The target was a nucleotidyltransferase from Bacillales: MLLDEIEKDKDNILDIFDRYGASNVRIMGSVSKREETELSDIDFVVTLYKLPDGKSDLVRYMGLLKDLESYFKRNIDLADEEQICTMYRKALSEAYHLER

The starting binder was a nanobody, numbered sequentially along its chain: QVQLVESGGGSVQAGGSLRLSCAASGRIDSNYFVAWFRQAPGKERENVAVITLRYGLTYYAESVKGRFTISRDNAKNTVYLQMNSLKPEDTAVYYCAAGTKSNRGDTIEGRFPYWGQGTQVTVSS

Here is the predicted structure of the unmutated complex.
């Protein structure tokens, strides 16, 4: 299952998030429940923090999204925890936490 | 197969406000990103704002953050750009663009296969 593959390579995966100032990486949706198919998106939720590189949040979000898509070769749903509305609270409470 | 039409452009004095609209002819569902780009004369086109339709996430270029707000009216299949505290350097043709998670490219622009024709915004000092 994809979670097992992600855990095997988590240091490299978390390095992608670190490059863009994204921490507290969580996985939601079918992947977190081990119910994914080969067509399923990977749903990530992160906390975005400022980097001293001067890049805007737009450039960082779009860049992170691109690098995750390139790494996983799958559709990625990438969410910023601060912007997720309350209707997703249950899904977030069931999230899989990806930690070093 | 998605057509986008911008409206709401015009002339305004510095410090003023305008609201741009982007009406979509086809259904834009949760798999879509909608973005506003702008191009000033003699400059490269730049992405100023993006809204994701799954979670309603919004992101802005630093030059417009705090002044511009991108939003969506789900009932009208329309995305807006509210532009406040306008400056002469905001003068440009503004384009609405749309793409899906399956539209992947090497550049930000490359993710958006569908574009409107643009609407002129002119900010005089």
């Amino acid at each position: 299952m994809l979670l097992d593959e992600i855990e095997k390579d988590k240091d490299n995966i978390l390095d992608i998030f670190d490059r863009y100032g994204a921490s507290n990486v969580r996985i939601m949706g079918s992947v977190s429940k081990r119910e994914e198919t080969e067509l399923s998106d990977i749903d990530f939720v992160v906390t975005l923090y400022k980097l001293p590189d001067g890049k805007s949040d737009l450039v960082r979000y779009m860049g992170l999204l691109k690098d995750l898509e390139s790494y996983f070769k799958r559709n990625i749903d990438l969410a910023d925890e601060e912007q997720i509305c309350t209707m997703y609270r249950k899904a977030l409470s069931e999230a899989y936490h990806l930690e070093r | 197969q998605v057509q986008l039409v911008e409206s709401g452009g015009g002339s305004v004095q510095a410090g003023g406000s305008l609201r741009l609209s982007c009406a979509a002819s086809g259904r834009i569902d949760s798999n879509y990103f909608v973005a506003w780009f702008r191009q000033a004369p003699g400059k490269e086109r730049e992405n100023v704002a993006v809204i994701t339709l799954r979670y309603g996430l919004t992101y802005y270029a630093e030059s417009v953050k705090g002044r511009f707000t991108i939003s969506r009216d789900n009932a009208k299949n329309t995305v807006y750009l509210q532009m406040n505290s306008l400056k002469p350097e905001d003068t440009a043709v503004y384009y609405c663009a749309a793409g899906t998670k399956s539209n992947r490219g090497d550049t930000i622009e490359g993710r958006f296969p569908y574009w409107g024709q643009g609407t002129q915004v002119t900010v005089s000092s």

All structures and binding effects here were computed, and would need experiments to confirm them.

## Design 1

With F33Y+Y55I+L57I+D106S in place, the binder was predicted to fall far short of the parent sequence, here the starting nanobody. Binder Tyr55 had rested on target Ala79 and Tyr88, and binder Leu57 on target Tyr61, Ala79 and Gln83. Beta-branched isoleucines may have fitted this surface badly, but the variant could not be placed reliably, so the cause stayed open.

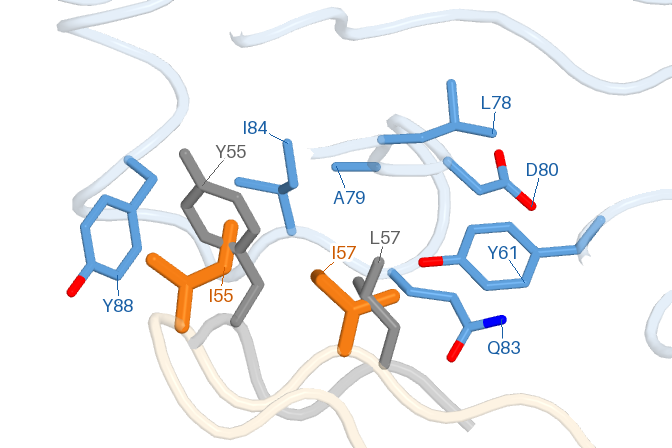
L57I+Y55I near target Tyr61, Ala79, Gln83 and Tyr88, with old side chains gray, new ones orange and target residues blue. Here and below, any dashes link polar atoms that lie close in one sampled model; the text counts only contacts that most of the models share.

## Design 2

In the Y55W+Y59K+R104Y+R111Y variant, predicted recognition of the target was far poorer. Binder Tyr59 had lain against target Asp57, Leu58 and Tyr61, while both arginines had met target Glu69, binder Arg111 through a salt bridge. No dependable structure emerged, though removing a ring from a partly hydrophobic patch and positive charges from beside a glutamate could each have hurt.

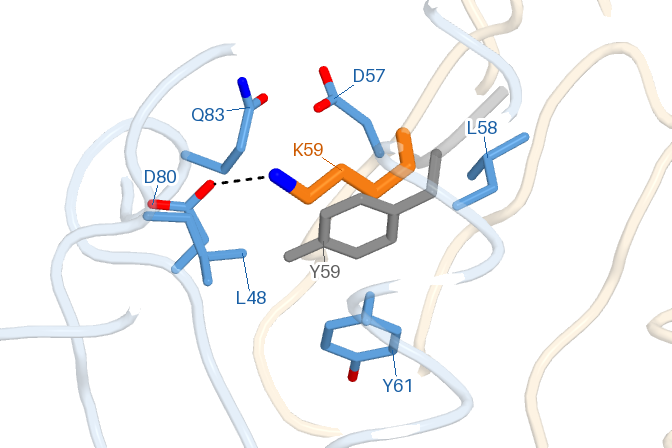
Y59K beside target Asp57, Leu58 and Tyr61.

## Design 3

Predicted affinity for L57F+K101L was severely compromised. Binder Lys101 had formed salt bridges with target Asp41 and Asp77, whereas leucine only touched target Asn75. The new phenylalanine traded target Tyr61 for Ile84, and binder Thr52 and Tyr55 lost some packing. Both the missing charge and the added bulk were plausible causes.

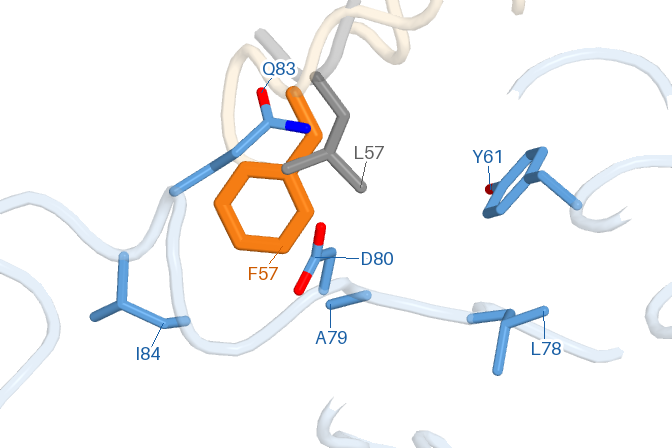
L57F among target Tyr61, Ala79, Gln83 and Ile84.

## Design 4

With Y59F+R104E+G105R, the binder was predicted to underperform the parent sequence. Binder Phe59 kept the tyrosine's packing partners, and Arg105 found no stable partner. Binder Arg104 had touched target Glu69 and hydrogen-bonded to target Asn75, but glutamate lay against target Lys66 instead. This suggested that a negative charge was unwelcome near Glu69.

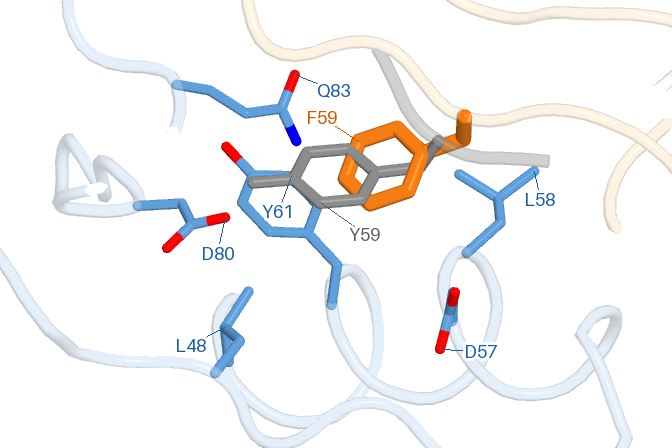
Y59F beside target Asp57, Leu58 and Tyr61.

## Design 5

In the R54K+G56I variant, modelled recognition was better, and it became the parent sequence. Binder Arg54 had paired with target Asp77, while lysine bridged both Asp43 and Asp77. Next door, binder Tyr55 gained a hydrogen bond to target Asp43 and packing against Met28 and Ile84. Binder Ile56, like the glycine, only grazed target Gln83. A better fit around the aspartates seemed the likely explanation, although neither substitution was tested alone.

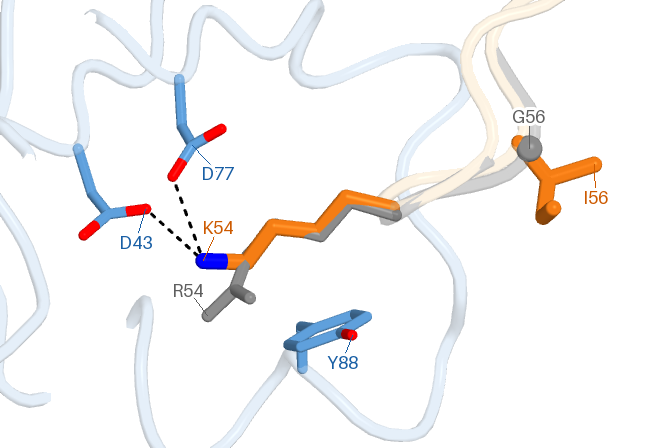
R54K+G56I with target Asp43, Asp77 and Tyr88.

## Design 6

With Y55W+I108L in place, the binder roughly matched the parent sequence in predicted binding, and neither substitution was kept. Tryptophan covered the tyrosine's patch and reached target Leu78, but lost the hydrogen bond to target Asp43. Binder Leu108 retained target Met62 and let go of Val59. A larger aromatic ring thus appeared tolerable at binder position 55.

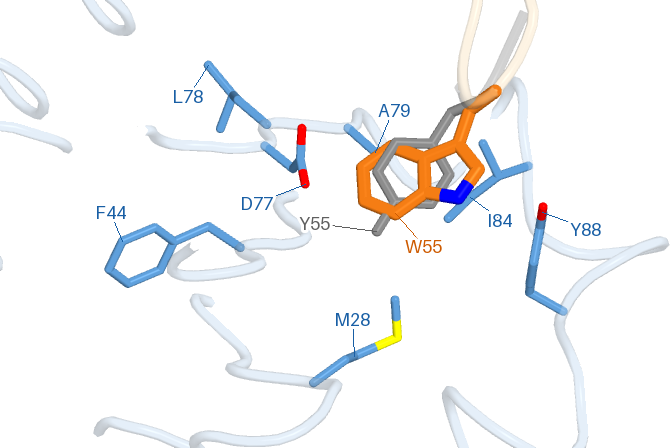
Y55W among target Met28, Asp77, Leu78, Ala79, Ile84 and Tyr88.

## Design 7

Computed affinity for L57N+G99A+N103D improved, and all three substitutions were carried forward. Binder Asn57 gave up leucine's contact with target Tyr61, stayed against Ala79 and Gln83, and hydrogen-bonded to the backbone of target Asp80. A small amide may have suited this partly polar spot.

Binder Ala99 and Asp103 had no lasting target contacts, but could have reshaped their loop, CDR3. There, binder Arg104 gained a salt bridge to target Glu69, and binder Asp106 a backbone hydrogen bond to target Lys66.

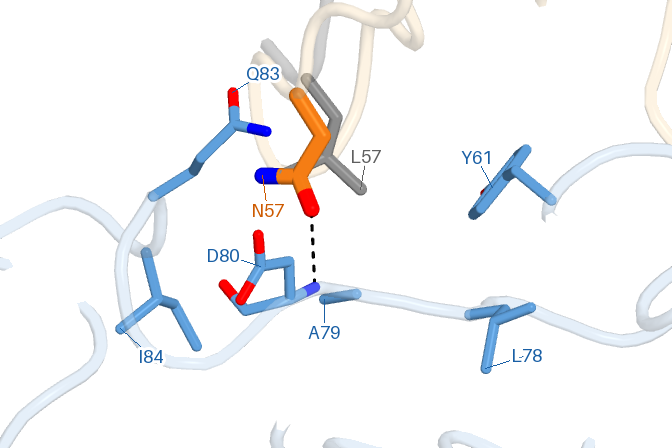
L57N near target Tyr61, Ala79, Asp80 and Gln83.

## Design 8

In the V50R+Y55L+R104E+R111I variant, predicted recognition was far poorer, and the binder shifted on the target. Binder Arg50 still met target Leu58, now putting a charge against a hydrophobic side chain. Binder Leu55 kept only target Asp77 and Ala79 from the tyrosine's patch. Binder Glu104 and Ile111 found other packing partners, which probably could not make up for the arginines' salt bridges to target Glu69.

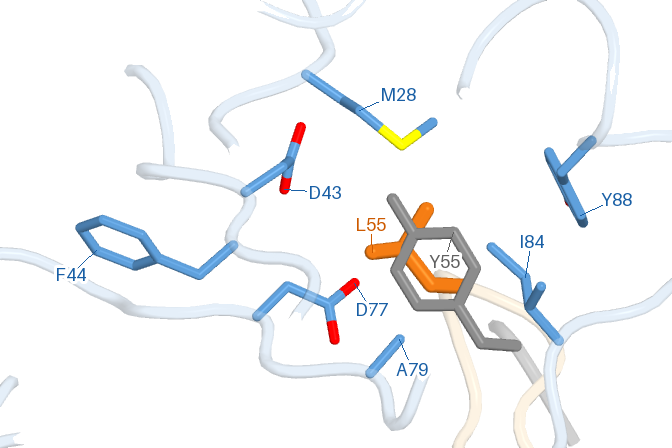
Y55L with target Met28, Asp43, Asp77, Ala79, Ile84 and Tyr88.

## Design 9

Expected affinity for V50Y+Y55L+R104Y+I108L dropped sharply. In another shifted complex, binder Tyr50 and Leu108 both lay on target Leu58, while binder Leu55 lost target Met28, Asp43 and Ile84. Binder Tyr104 had no consistent partner, where arginine had held target Glu69, Arg74 and Asn75. Disturbing CDR2 and CDR3 together may have explained the size of the loss.

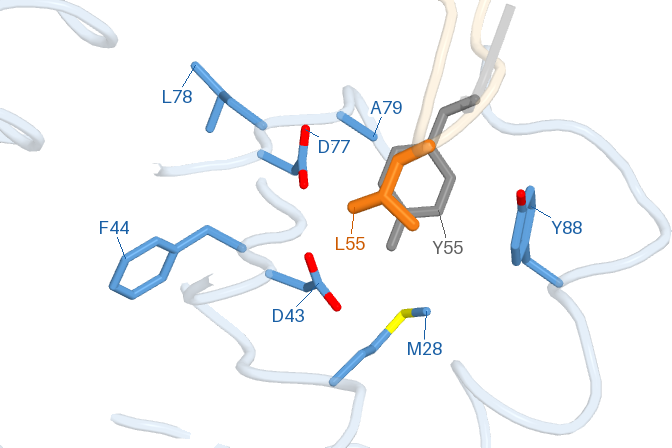
Y55L near target Met28, Asp43, Asp77, Ala79 and Tyr88.

## Design 10

With K54S+N57P, the binder was predicted to do far worse than the parent sequence. Its placement was too uncertain to read contacts from. Serine lacked the charge that binder Lys54 had offered target Asp43 and Asp77. Proline could not donate binder Asn57's hydrogen bond to the target Asp80 backbone, and might also have distorted the loop.

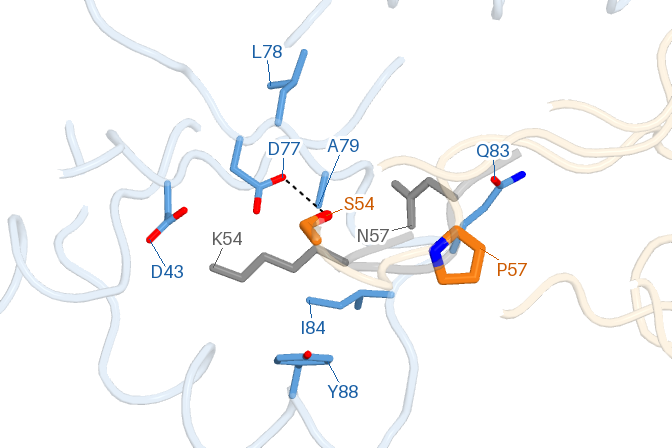
K54S+N57P near target Asp43, Asp77, Ala79 and Gln83.

## Design 11

In the N57L+A99G+K101R variant, computed recognition was poorer. Binder Leu57 recovered target Tyr61 but surrendered the bond to the Asp80 backbone, and binder Gly99 stayed out of steady contact. Binder Arg101 paired with target Asp77 alone, where lysine had also reached Asp41. Binder Arg104 lost its salt bridge too, so a thinner polar network was a reasonable explanation.

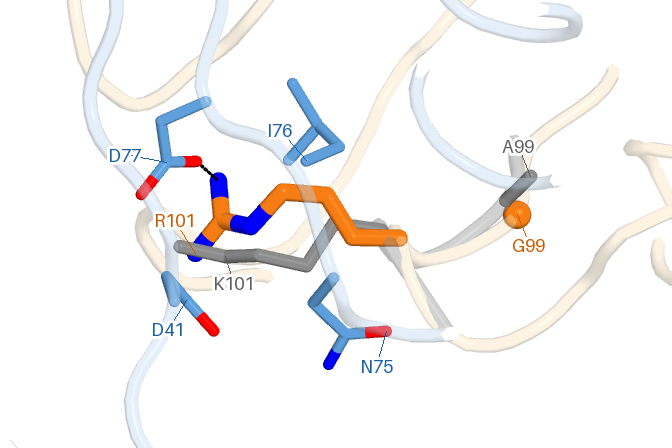
A99G+K101R with target Asp41, Asn75 and Asp77.

## Design 12

Predicted affinity for K54H+Y55R+R111A was heavily compromised. The binder moved, and its Arg55 took over the salt bridges to target Asp43 and Asp77, while its His54 hydrogen-bonded to target Asp41. The tyrosine's hydrophobic packing vanished, as did binder Arg111's contacts with target Met62 and Glu69. Pairing the aspartates was apparently not enough.

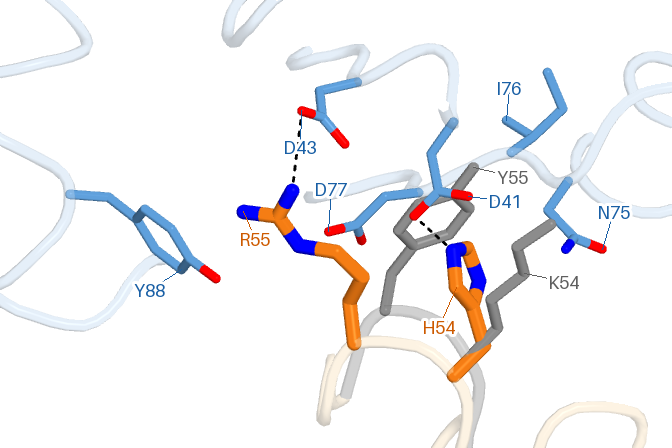
K54H+Y55R near target Asp41, Asp43 and Asp77, with the old binder overlaid on the new pose.

## Design 13

With Y55L+S102R in place, the binder was expected to underperform the parent sequence. Binder residue 102 only brushed target Asn75, before and after. Binder Leu55 kept target Ala79 and Tyr88, but lost Met28, Asp77, Ile84 and the hydrogen bond to Asp43. Although not isolated, this change suggested that leucine was too small to do the ring's job.

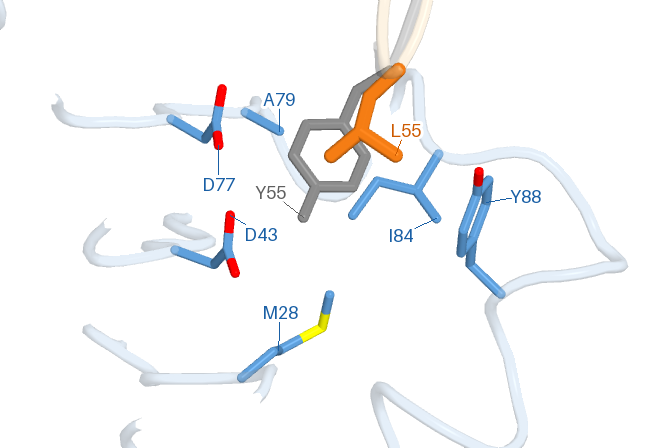
Y55L among target Met28, Asp43, Asp77, Ala79, Ile84 and Tyr88.

## Design 14

In the F33Y+V34M+L53G+T100N variant, predicted recognition was better, making it the new parent sequence. Binder Tyr33 sat on target Leu65 as phenylalanine had, and the other new residues made no sustained target contact. Binder Arg111 gained packing on Leu65, while target Asp77 lost its salt bridge with binder Lys54 and its packing with binder Lys101. These contacts did not explain the gain.

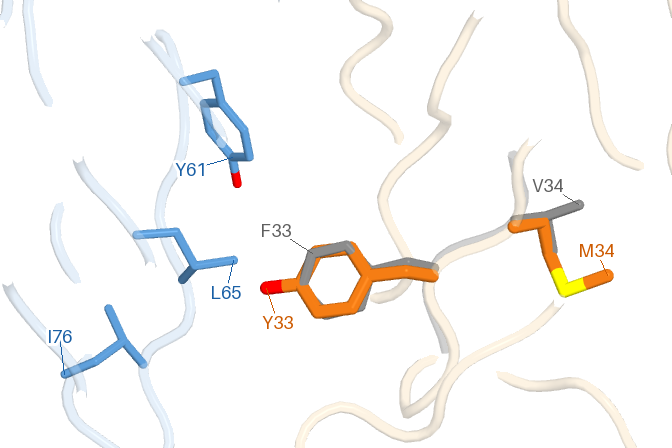
F33Y+V34M with target Tyr61, Leu65 and Ile76.

## Design 15

Modelled affinity for Y33F+K54R+N57L+D103H was reduced. Binder Phe33 kept target Leu65, and binder His103 had no regular partner. Binder Arg54 still touched target Asp77 but lost lysine's salt bridge to Asp43 and backbone hydrogen bond to Tyr88. Binder Leu57 again forfeited the bond to the target Asp80 backbone. The result was consistent with lysine and asparagine suiting these sites better.

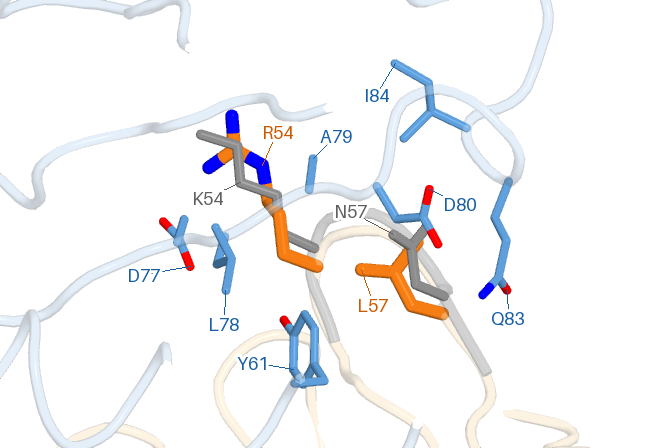
K54R+N57L near target Tyr61, Asp77, Ala79, Asp80 and Gln83.

## Design 16

With Y33H+Y55E+R104H+D106Y, the binder was predicted to trail the parent sequence by a wide margin. No trustworthy complex was obtained. Glutamate in place of binder Tyr55 would probably have been repelled by target Asp43 and Asp77, and a mostly neutral histidine was unlikely to preserve binder Arg104's salt bridge to target Glu69.

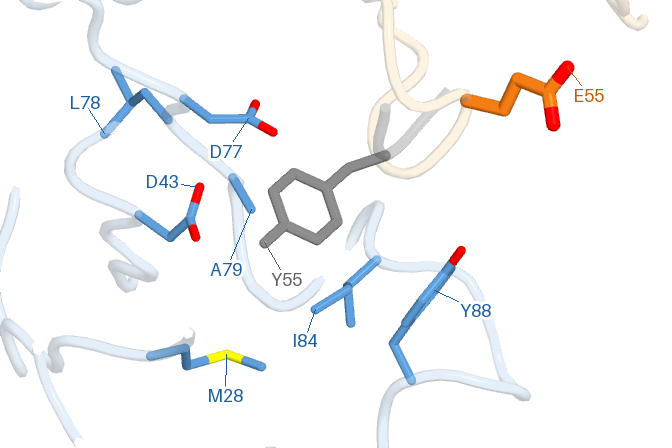
Y55E among target Met28, Asp43, Asp77 and Tyr88.

## Design 17

In the Y33F+T52K+Y55R variant, computed recognition was far poorer. Binder Thr52 had rested on target Tyr61, but in a displaced complex lysine reached target Leu65, Glu69 and the Ile76 backbone. Binder Phe33 touched target Met62 and Leu65. Binder Arg55 paired with target Asp43 and Asp77, which binder Lys54 no longer contacted. The new salt bridges seemingly could not replace the tyrosine's packing and the earlier fit.

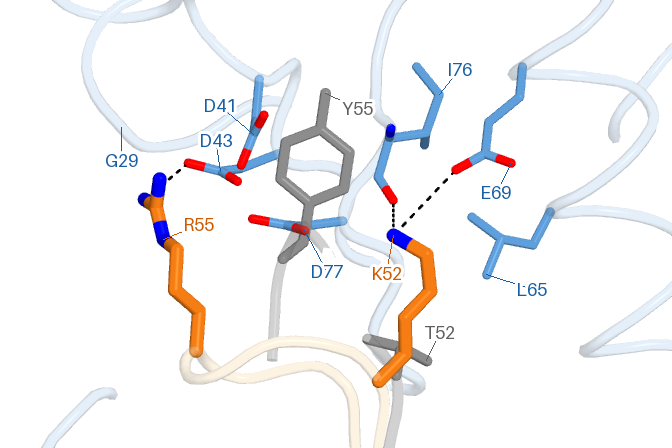
T52K+Y55R near target Asp43, Leu65, Glu69 and Asp77, with the old binder overlaid on the new pose.

## What the predictions favored

Design 14 was the best overall, with far better predicted binding than the starting nanobody. It combined R54K+G56I, L57N+G99A+N103D and F33Y+V34M+L53G+T100N.

Its sequence was: QVQLVESGGGSVQAGGSLRLSCAASGRIDSNYYMAWFRQAPGKERENVAVITGKYINTYYAESVKGRFTISRDNAKNTVYLQMNSLKPEDTAVYYCAAANKSDRGDTIEGRFPYWGQGTQVTVSS

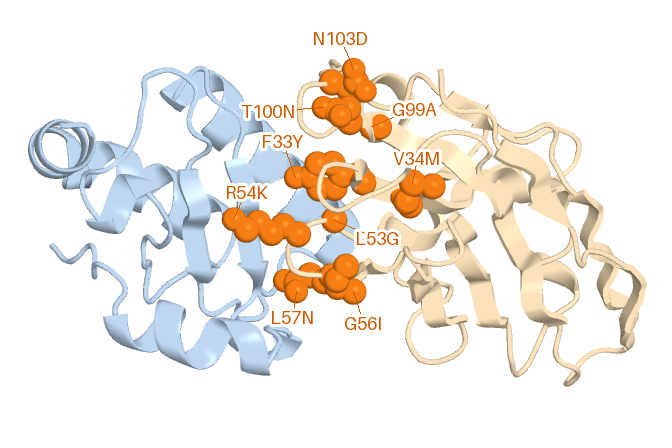
The final complex, with the target pale blue, the binder pale orange and side chains that differ from the start as orange spheres.

The predictions favored positive charges facing the target's acids: binder Lys54 at target Asp43, binder Lys101 at target Asp41 and Asp77, and binder Arg104 and Arg111 at target Glu69. They also favored an aromatic ring at binder position 55, spread across target Met28, Ala79, Ile84 and Tyr88, and a small hydrogen-bond donor, asparagine, at binder position 57. Around these, binder Thr58 hydrogen-bonded to target Gln83, while binder Tyr33, Val50, Thr52, Tyr59 and Ile108 covered the hydrophobic face of the target helix from Leu58 to Leu65.

Since substitutions always came in groups, each preference remained an inference. The changes to avoid were a nonaromatic residue at binder position 55, loss of positive charge at 54, 101, 104 or 111, and new charges at 50, 52 or 59. Every design carrying one of these was predicted to bind less well than its parent sequence.